Student: What is the target?

Tutor: It is a RES domain-containing protein from Flavobacterium, possibly just one domain of it. The site is a largely helical surface, bordered by loops and a little strand, where charged side chains surround a hydrophobic patch.

Student: Here is the target sequence: MITVYNIRLEKYAGTLEASGRANRWNRQDEFVLYGASHISLAALELLAGTSLKPLAGKYVVLEIAIDVTDFARVDPRKLPENWRHVDAYADLQKLGSRWYQSKIDLVLQVPSAVVPYEYNYLVDTKHPDFAMRCRILRQLPFDFDNRFVAKNENK

And here is the starting design, a helical minibinder of 80 residues: SEEEEIAKLLHEIDELEDKALKIANDLLEKGNSDGVNSLMRIVFEQLLEVVAGGNTPEELRKIIETLRKVVEELEEKQKQ

Computed backbone of the complex, before any changes:
Amino acid sequence: MITVYNIRLEKYAGTLEASGRANRWNRQDEFVLYGASHISLAALELLAGTSLKPLAGKYVVLEIAIDVTDFARVDPRKLPENWRHVDAYADLQKLGSRWYQSKIDLVLQVPSAVVPYEYNYLVDTKHPDFAMRCRILRQLPFDFDNRFVAKNENK
Amino acid sequence: SEEEEIAKLLHEIDELEDKALKIANDLLEKGNSDGVNSLMRIVFEQLLEVVAGGNTPEELRKIIETLRKVVEELEEKQKQ
Repeated sequence: MITVYNIRLEKYAGTLEASGRANRWNRQDEFVLYGASHISLAALELLAGTSLKPLAGKYVVLEIAIDVTDFARVDPRKLPENWRHVDAYADLQKLGSRWYQSKIDLVLQVPSAVVPYEYNYLVDTKHPDFAMRCRILRQLPFDFDNRFVAKNENK
Repeated sequence: SEEEEIAKLLHEIDELEDKALKIANDLLEKGNSDGVNSLMRIVFEQLLEVVAGGNTPEELRKIIETLRKVVEELEEKQKQ
């Protein structure tokens, strides 16, 4: 069993649904949940994804249990040198799409582009085992420190 | 040119991966999952080698040979 973390606005916290929007490791209409190995990584991922301007609102940390003994892995040493840049998205999305379409492994472990020595866990929410093996353990209130929230400048 | 050869080999790799995926999904949908997981993990490992880049034509031909064997094994499972 592994535990992963996803931070989202409270209004989206009731289910483990994925949006199907394209991301670094998945193409459009692939329903992939991204879970970080640590809460701190999940926070950094959200800040990076919003260019340090997260939406105003109440956030929660979803602590997600995934009952698996093995998963597919992307070895960061095998990735192209530019894998952290948007120019590599086509290559990374091909990798993720092949994992997603195969329905073999529920989980794909990938390196984080934000903290490359740590991992995110991609979860195929359309995998036959998803409902049986994945559940929310806790929803923890989360507020970003005021120093991360962009301030309006009145000049 | 070598660049044109590499492009042709990469295209063939993509076609073989698509074919393996289609057969594997058909087998799984019909409940015939025996050995399909291990074969498709081989396909994923070959894709990692391609994404790493810097492959010579000889390395790509080796990948193609491996993928052809996977497709053959998947096709054999369809006959059962």

How certain are the answers?

Tutor: The structures and binding effects are computed rather than measured, so they may be mistaken. Each trial is compared with the working design, the best so far.

Student: The first trial puts tyrosine in place of binder Arg41, which salt-bridges to target Asp70 and Asp105, and leucine in place of Val51, which rests against target Pro80 and Leu95. What is the binding outcome?

Tutor: A large predicted reduction, with no reliable bound structure. Lost charge pairing or crowding by leucine could be responsible, but this trial cannot separate them.

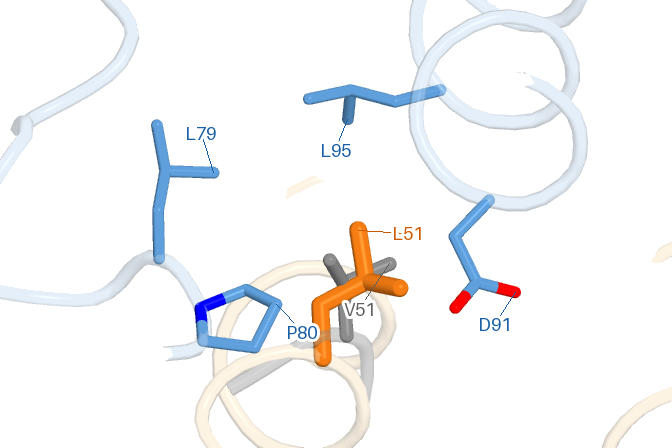
Leucine in place of binder Val51 near target Pro80 and Leu95, with the old side chain gray, the new one orange and target residues blue. The close-ups each come from a single predicted structure, whose polar contacts are dashed; some don't hold up in repeat predictions, and the text doesn't count them.

Student: With only asparagine in place of binder Val51, which way does binding move?

Tutor: Sharply downward in the prediction, and the binder's placement is uncertain. A polar amide is probably a poor partner for the hydrocarbon of target Pro80 and Leu95.

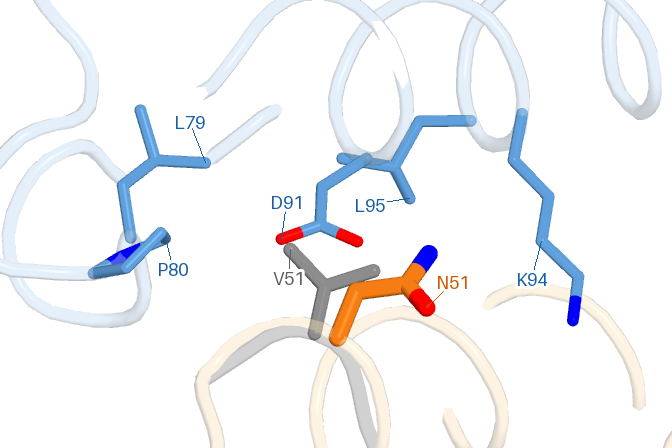
Asparagine in place of binder Val51, overlaid on the earlier pose near target Pro80 and Leu95.

Student: Binder Asp14, on the first helix, forms a salt bridge with target Lys94. Does methionine in its place strengthen the hold?

Tutor: No, predicted binding is much weaker, and no convincing complex emerges. Methionine cannot pair with the lysine's charge, which may be part of the reason.

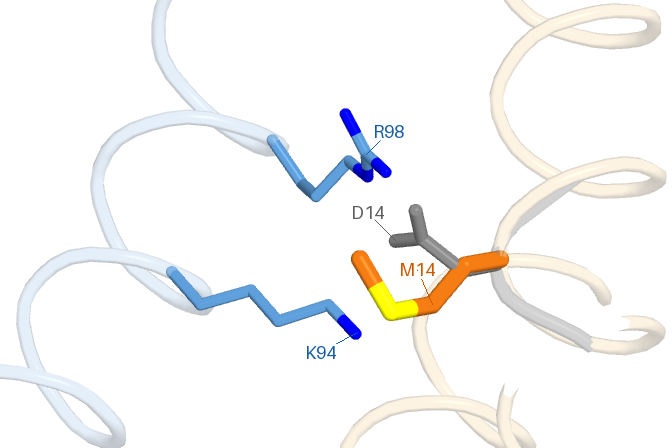
Methionine in place of binder Asp14, overlaid on the earlier pose near target Lys94 and Arg98.

Student: Binder Ala52 lies against target Lys78. What comes of arginine in its place?

Tutor: A large drop in predicted binding. Without a dependable structure, it is unclear whether the arginine's bulk, its charge or something else is at fault.

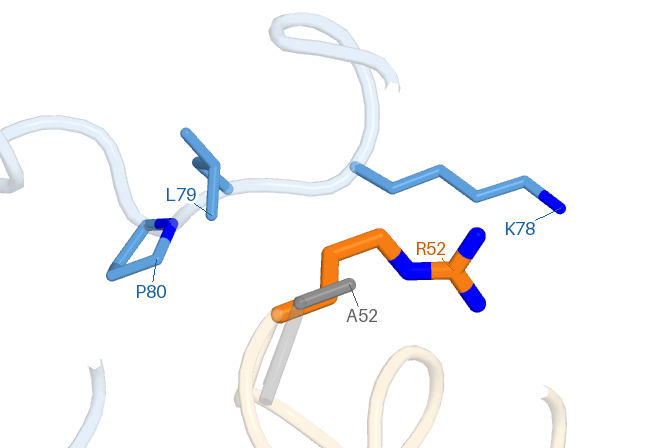
Arginine in place of binder Ala52, near target Lys78, Leu79 and Pro80.

Student: Binder Phe44, on the second helix, covers target Val74, Leu95 and Leu108. In which direction does isoleucine in its place take binding?

Tutor: Far downward, by the prediction, with no clear docking position. Isoleucine is hydrophobic too, but it probably cannot span this patch as the ring does.

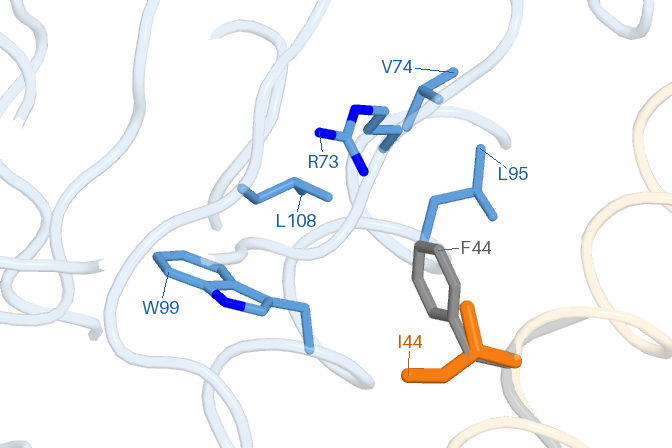
Isoleucine in place of binder Phe44, overlaid on the earlier pose near target Val74, Leu95 and Leu108.

Student: Binder Leu47 touches target Lys94, Leu95 and Arg98. Does arginine in its place tighten binding?

Tutor: Yes, predicted binding strengthens, and this becomes the working design. Arg47 lies against target Lys94 and Leu95, despite the nearby positive charges of Lys94 and Arg98. Elsewhere, binder Arg41 gains contact with target Ile104 but loses Asp70, binder Val51 leaves target Leu95, and binder Asn25 loses its hydrogen bond to the backbone of target Gln101. Arginine's long hydrocarbon stem may stand in for leucine, though these contacts do not really explain the gain.

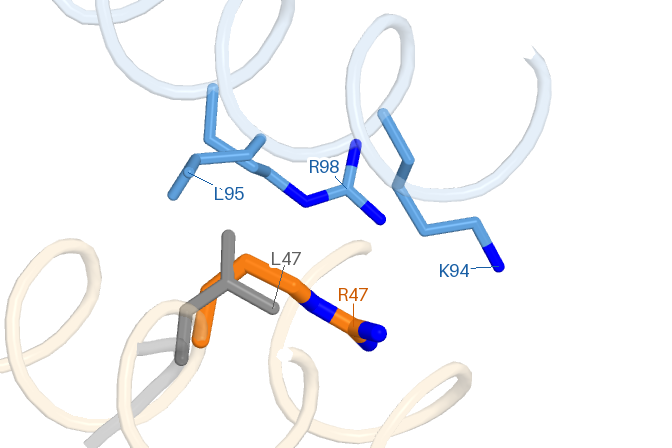
Arginine in place of binder Leu47, near target Lys94, Leu95 and Arg98.

Student: Binder Leu21 now leans on target Gln101. What is the outcome with alanine in its place?

Tutor: A steep predicted reduction, leaving the bound arrangement unresolved. A methyl group is probably too short to bridge from the first helix to the target.

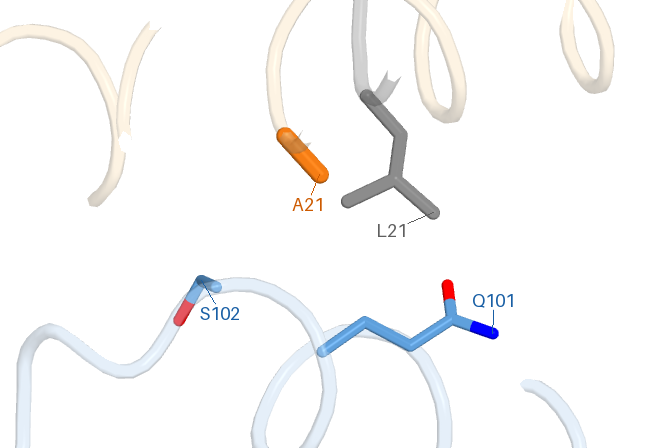
Alanine in place of binder Leu21, near target Gln101 and Ser102.

Student: In the working design, binder Phe44 sits on target Leu95, Trp99 and Leu108. Which way does binding go with valine in its place?

Tutor: Downward: predicted binding deteriorates. Valine only grazes target Leu95, Arg98, Trp99, Ser102 and Ile104, while binder Arg47 picks up contact with target Arg98. The patch appears underfilled.

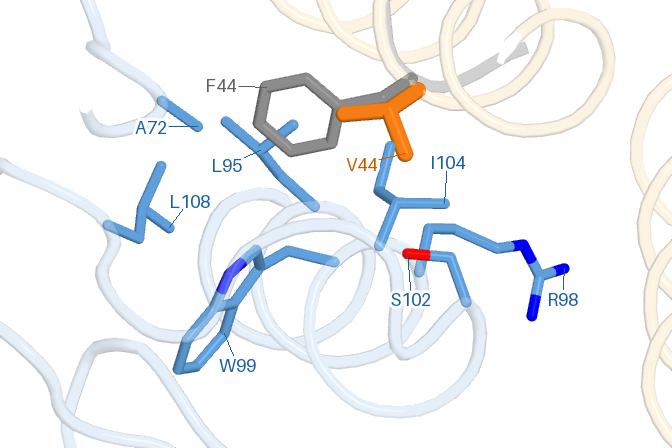
Valine in place of binder Phe44, near target Leu95, Trp99, Ile104 and Leu108.

Student: Does alanine in place of that same Phe44 improve the grip?

Tutor: No, binding is predicted to be far weaker, with no trustworthy pose. Removing the ring presumably leaves the hydrophobic patch uncovered.

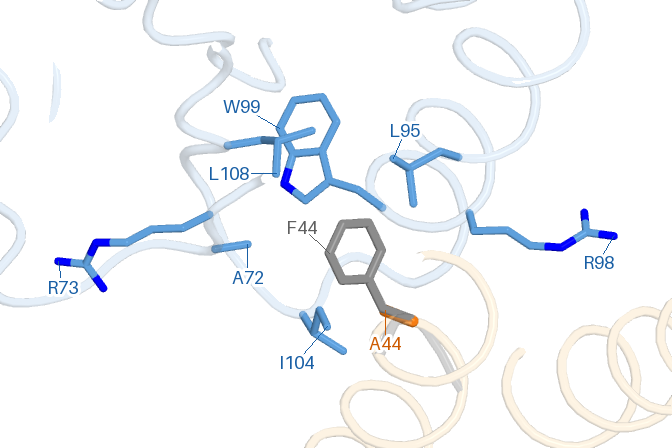
Alanine in place of binder Phe44, overlaid on the earlier pose near target Leu95, Trp99 and Leu108.

Student: Binder Glu17 lies along target Arg98 and forms a salt bridge with it. What does arginine in its place do to binding?

Tutor: It brings a large predicted loss, and the complex is poorly defined. The mutation probably turns attraction into repulsion.

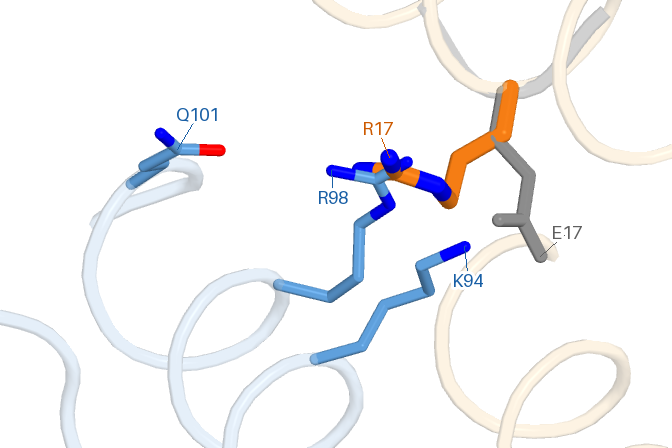
Arginine in place of binder Glu17, overlaid on the earlier pose near target Lys94 and Arg98.

Student: Binder Asp18 pairs with target Arg98, and binder Glu49 with target Lys78. With serine in place of Asp18 and leucine in place of Glu49, which way does binding shift?

Tutor: Strongly downward in the prediction, without a credible bound structure. Neither replacement can form a salt bridge, but their separate costs are unknown.

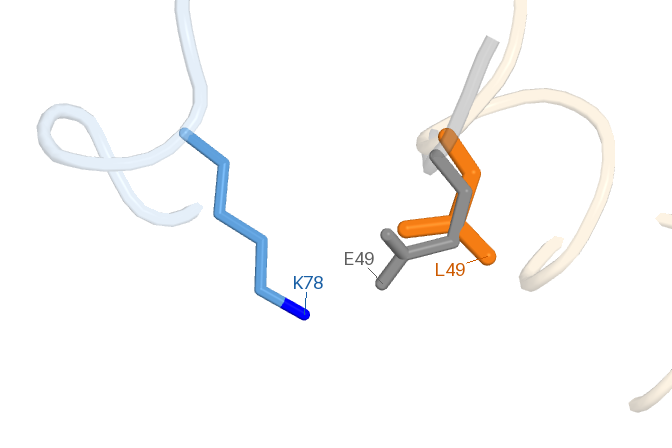
Leucine in place of binder Glu49, overlaid on the earlier pose near target Lys78.

Student: Does glutamate in place of binder Asp14, the partner of target Lys94, strengthen binding?

Tutor: No, predicted binding is much weaker, and the binder finds no definite position. Charge alone is therefore not enough here. Glutamate and methionine are both longer than aspartate, so its short reach may matter.

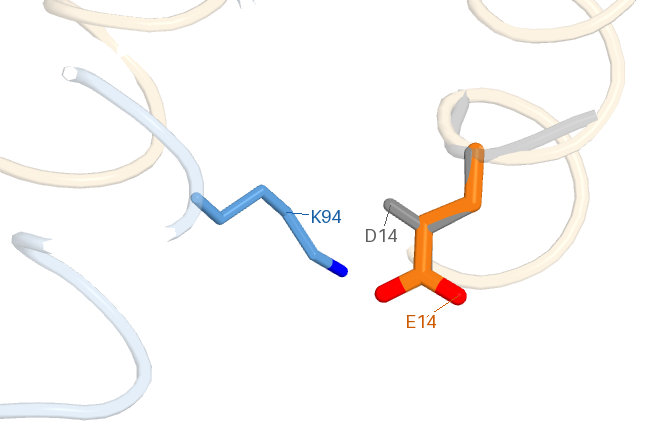
Glutamate in place of binder Asp14, overlaid on the earlier pose near target Lys94.

Student: Binder Arg47 touches target Lys94 and Leu95, with the like charges of Lys94 and Arg98 close by. What is the outcome of aspartate in its place?

Tutor: A large predicted reduction. Aspartate does form a salt bridge with target Arg98 and touches Leu95, but no longer packs against Lys94. Binder Leu48 loses target Leu95, and binder Arg41 trades target Ile104 for Asp70. The new charge pair apparently cannot make up for the disturbed packing.

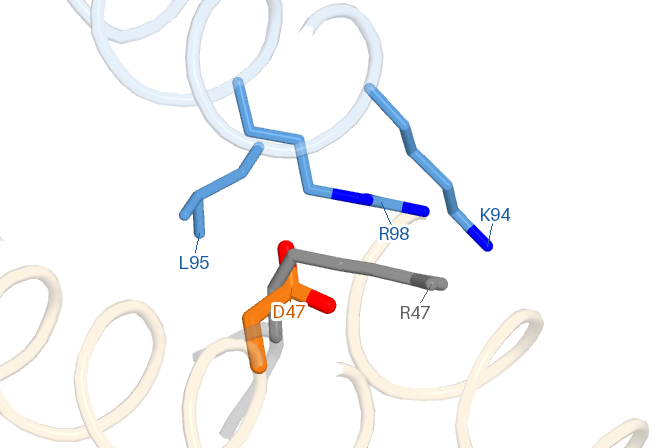
Aspartate in place of binder Arg47, near target Lys94, Leu95 and Arg98.

Student: Binder Val51 now contacts target Asp91. Which way does proline in its place move binding?

Tutor: Steeply downward, as predicted, with the docking left uncertain. Proline lacks the backbone hydrogen a helix uses for bonding, so it may distort the end of the second helix.

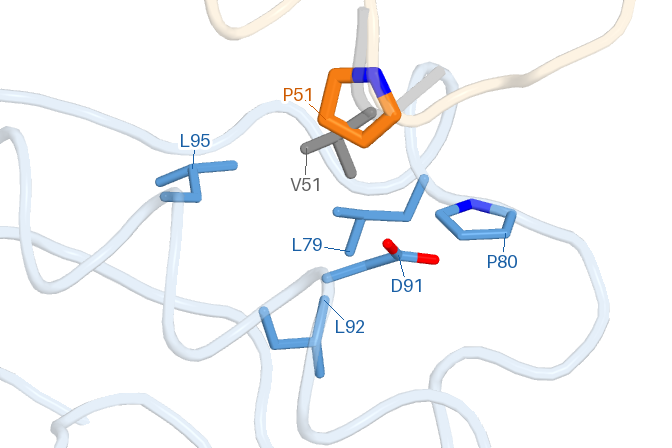
Proline in place of binder Val51, near target Pro80, Asp91 and Leu95.

Student: Binder Asn37 touches target Ile104, while binder Ala52 now just brushes target Lys78 and Pro80. Do alanine in place of Asn37 and lysine in place of Ala52 together strengthen the hold?

Tutor: Yes, predicted binding improves, and both mutations enter the working design. Ala37 keeps the contact with target Ile104, and Lys52 lies against target Lys78. Alanine suits both a helix and a hydrophobic neighbor, while lysines can touch through their stems, but neither mutation can be credited alone. The earlier arginine at 52 was in a different background, so it does not settle the question.

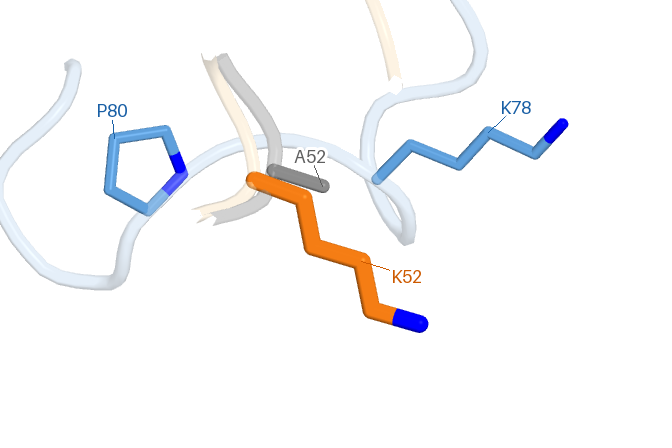
Lysine in place of binder Ala52, near target Lys78 and Pro80.

Student: What comes of isoleucine in place of binder Arg47, which still rests on target Lys94 and Leu95?

Tutor: A large fall in predicted binding, with no reliable complex. Arginine and the original leucine both have more reach than aspartate, and neither branches next to the backbone as isoleucine does. Shape may count for more than charge here.

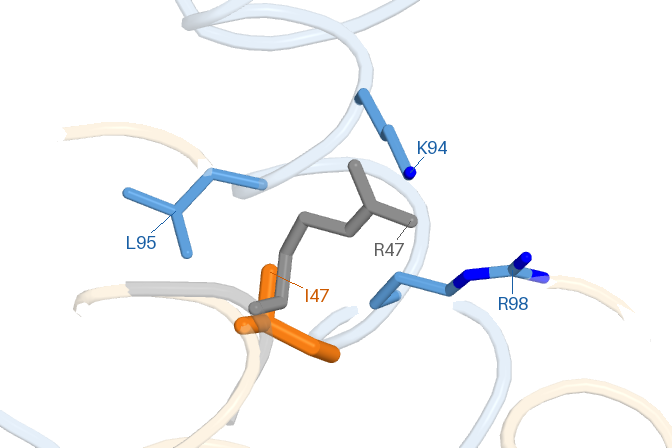
Isoleucine in place of binder Arg47, near target Lys94, Leu95 and Arg98.

Student: Binder Leu28, on the first helix, makes only glancing contact with target Ser102 and Ile104. In which direction does glutamine in its place take binding?

Tutor: Strongly upward in the prediction, and this becomes the working design. Gln28 hydrogen-bonds to the backbone of target Ser102. Its amide probably anchors this end of the helix in a way leucine's hydrocarbon cannot.

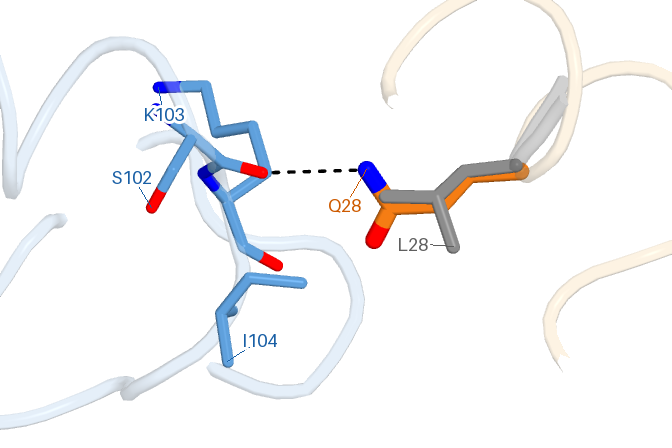
Glutamine in place of binder Leu28, near target Ser102, Lys103 and Ile104.

Student: In this new background, does isoleucine in place of binder Phe44, still on target Leu95, Trp99 and Leu108, strengthen binding?

Tutor: No, predicted binding is again far weaker. Isoleucine touches target Leu95, Arg98 and Trp99 but loses Leu108. Every smaller replacement tried fares worse, suggesting a need for the ring's breadth. Valine's loss is the mildest, however, so size is not the whole explanation.

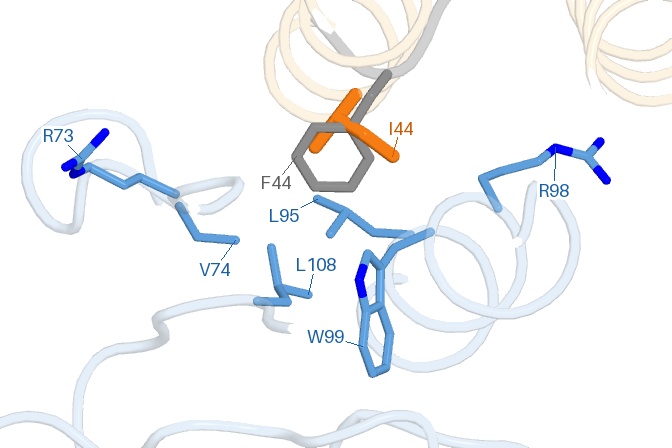
Isoleucine in place of binder Phe44, near target Leu95, Arg98, Trp99 and Leu108.

Student: Which design is best overall?

Tutor: The one carrying glutamine in place of Leu28, alanine in place of Asn37, arginine in place of Leu47 and lysine in place of Ala52. It is predicted to bind far better than the start, with a confidently modelled interface.

Its sequence is: SEEEEIAKLLHEIDELEDKALKIANDLQEKGNSDGVASLMRIVFEQRLEVVKGGNTPEELRKIIETLRKVVEELEEKQKQ

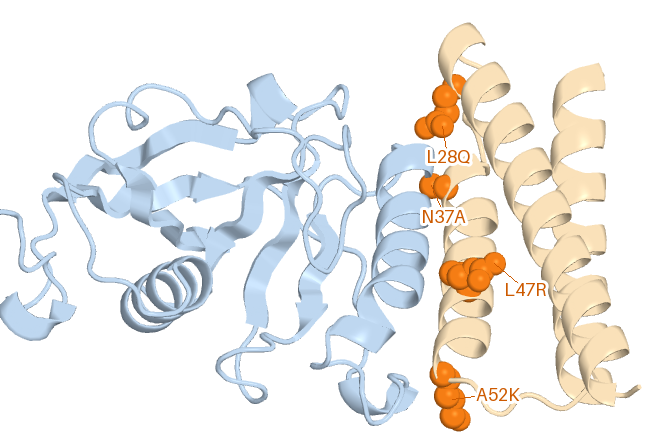
The final complex, with the target pale blue, the binder pale orange and side chains that differ from the start as orange spheres.

Student: So what does this target want from a binder?

Tutor: The predictions favor a broad aromatic side chain at binder position 44, over target Leu95, Trp99 and Leu108. Around it, binder Leu48 meets target Lys78 and Leu95, and binder Ala37, Met40 and Arg41 gather around target Ile104. Position 47 does best with arginine's long, flexible chain, and 51 with compact valine.

On the first helix, they favor aspartate at 14 for target Lys94, acidic side chains at 17 and 18 for target Arg98, leucine at 21 against target Gln101, and glutamine at 28 for the backbone of target Ser102. The salt bridges from binder Arg41 to target Asp105 and from binder Glu49 to target Lys78 also persist. The evidence for 18, 37, 41, 49 and Lys52 comes only from paired mutations, and 40 and 48 are untested.

The predictions argue against shrinking 21 or 44, lengthening 14, reversing the charge at 17, and using aspartate or isoleucine at 47, asparagine or proline at 51, or arginine at 52. They also caution against giving up close packing just to gain a salt bridge.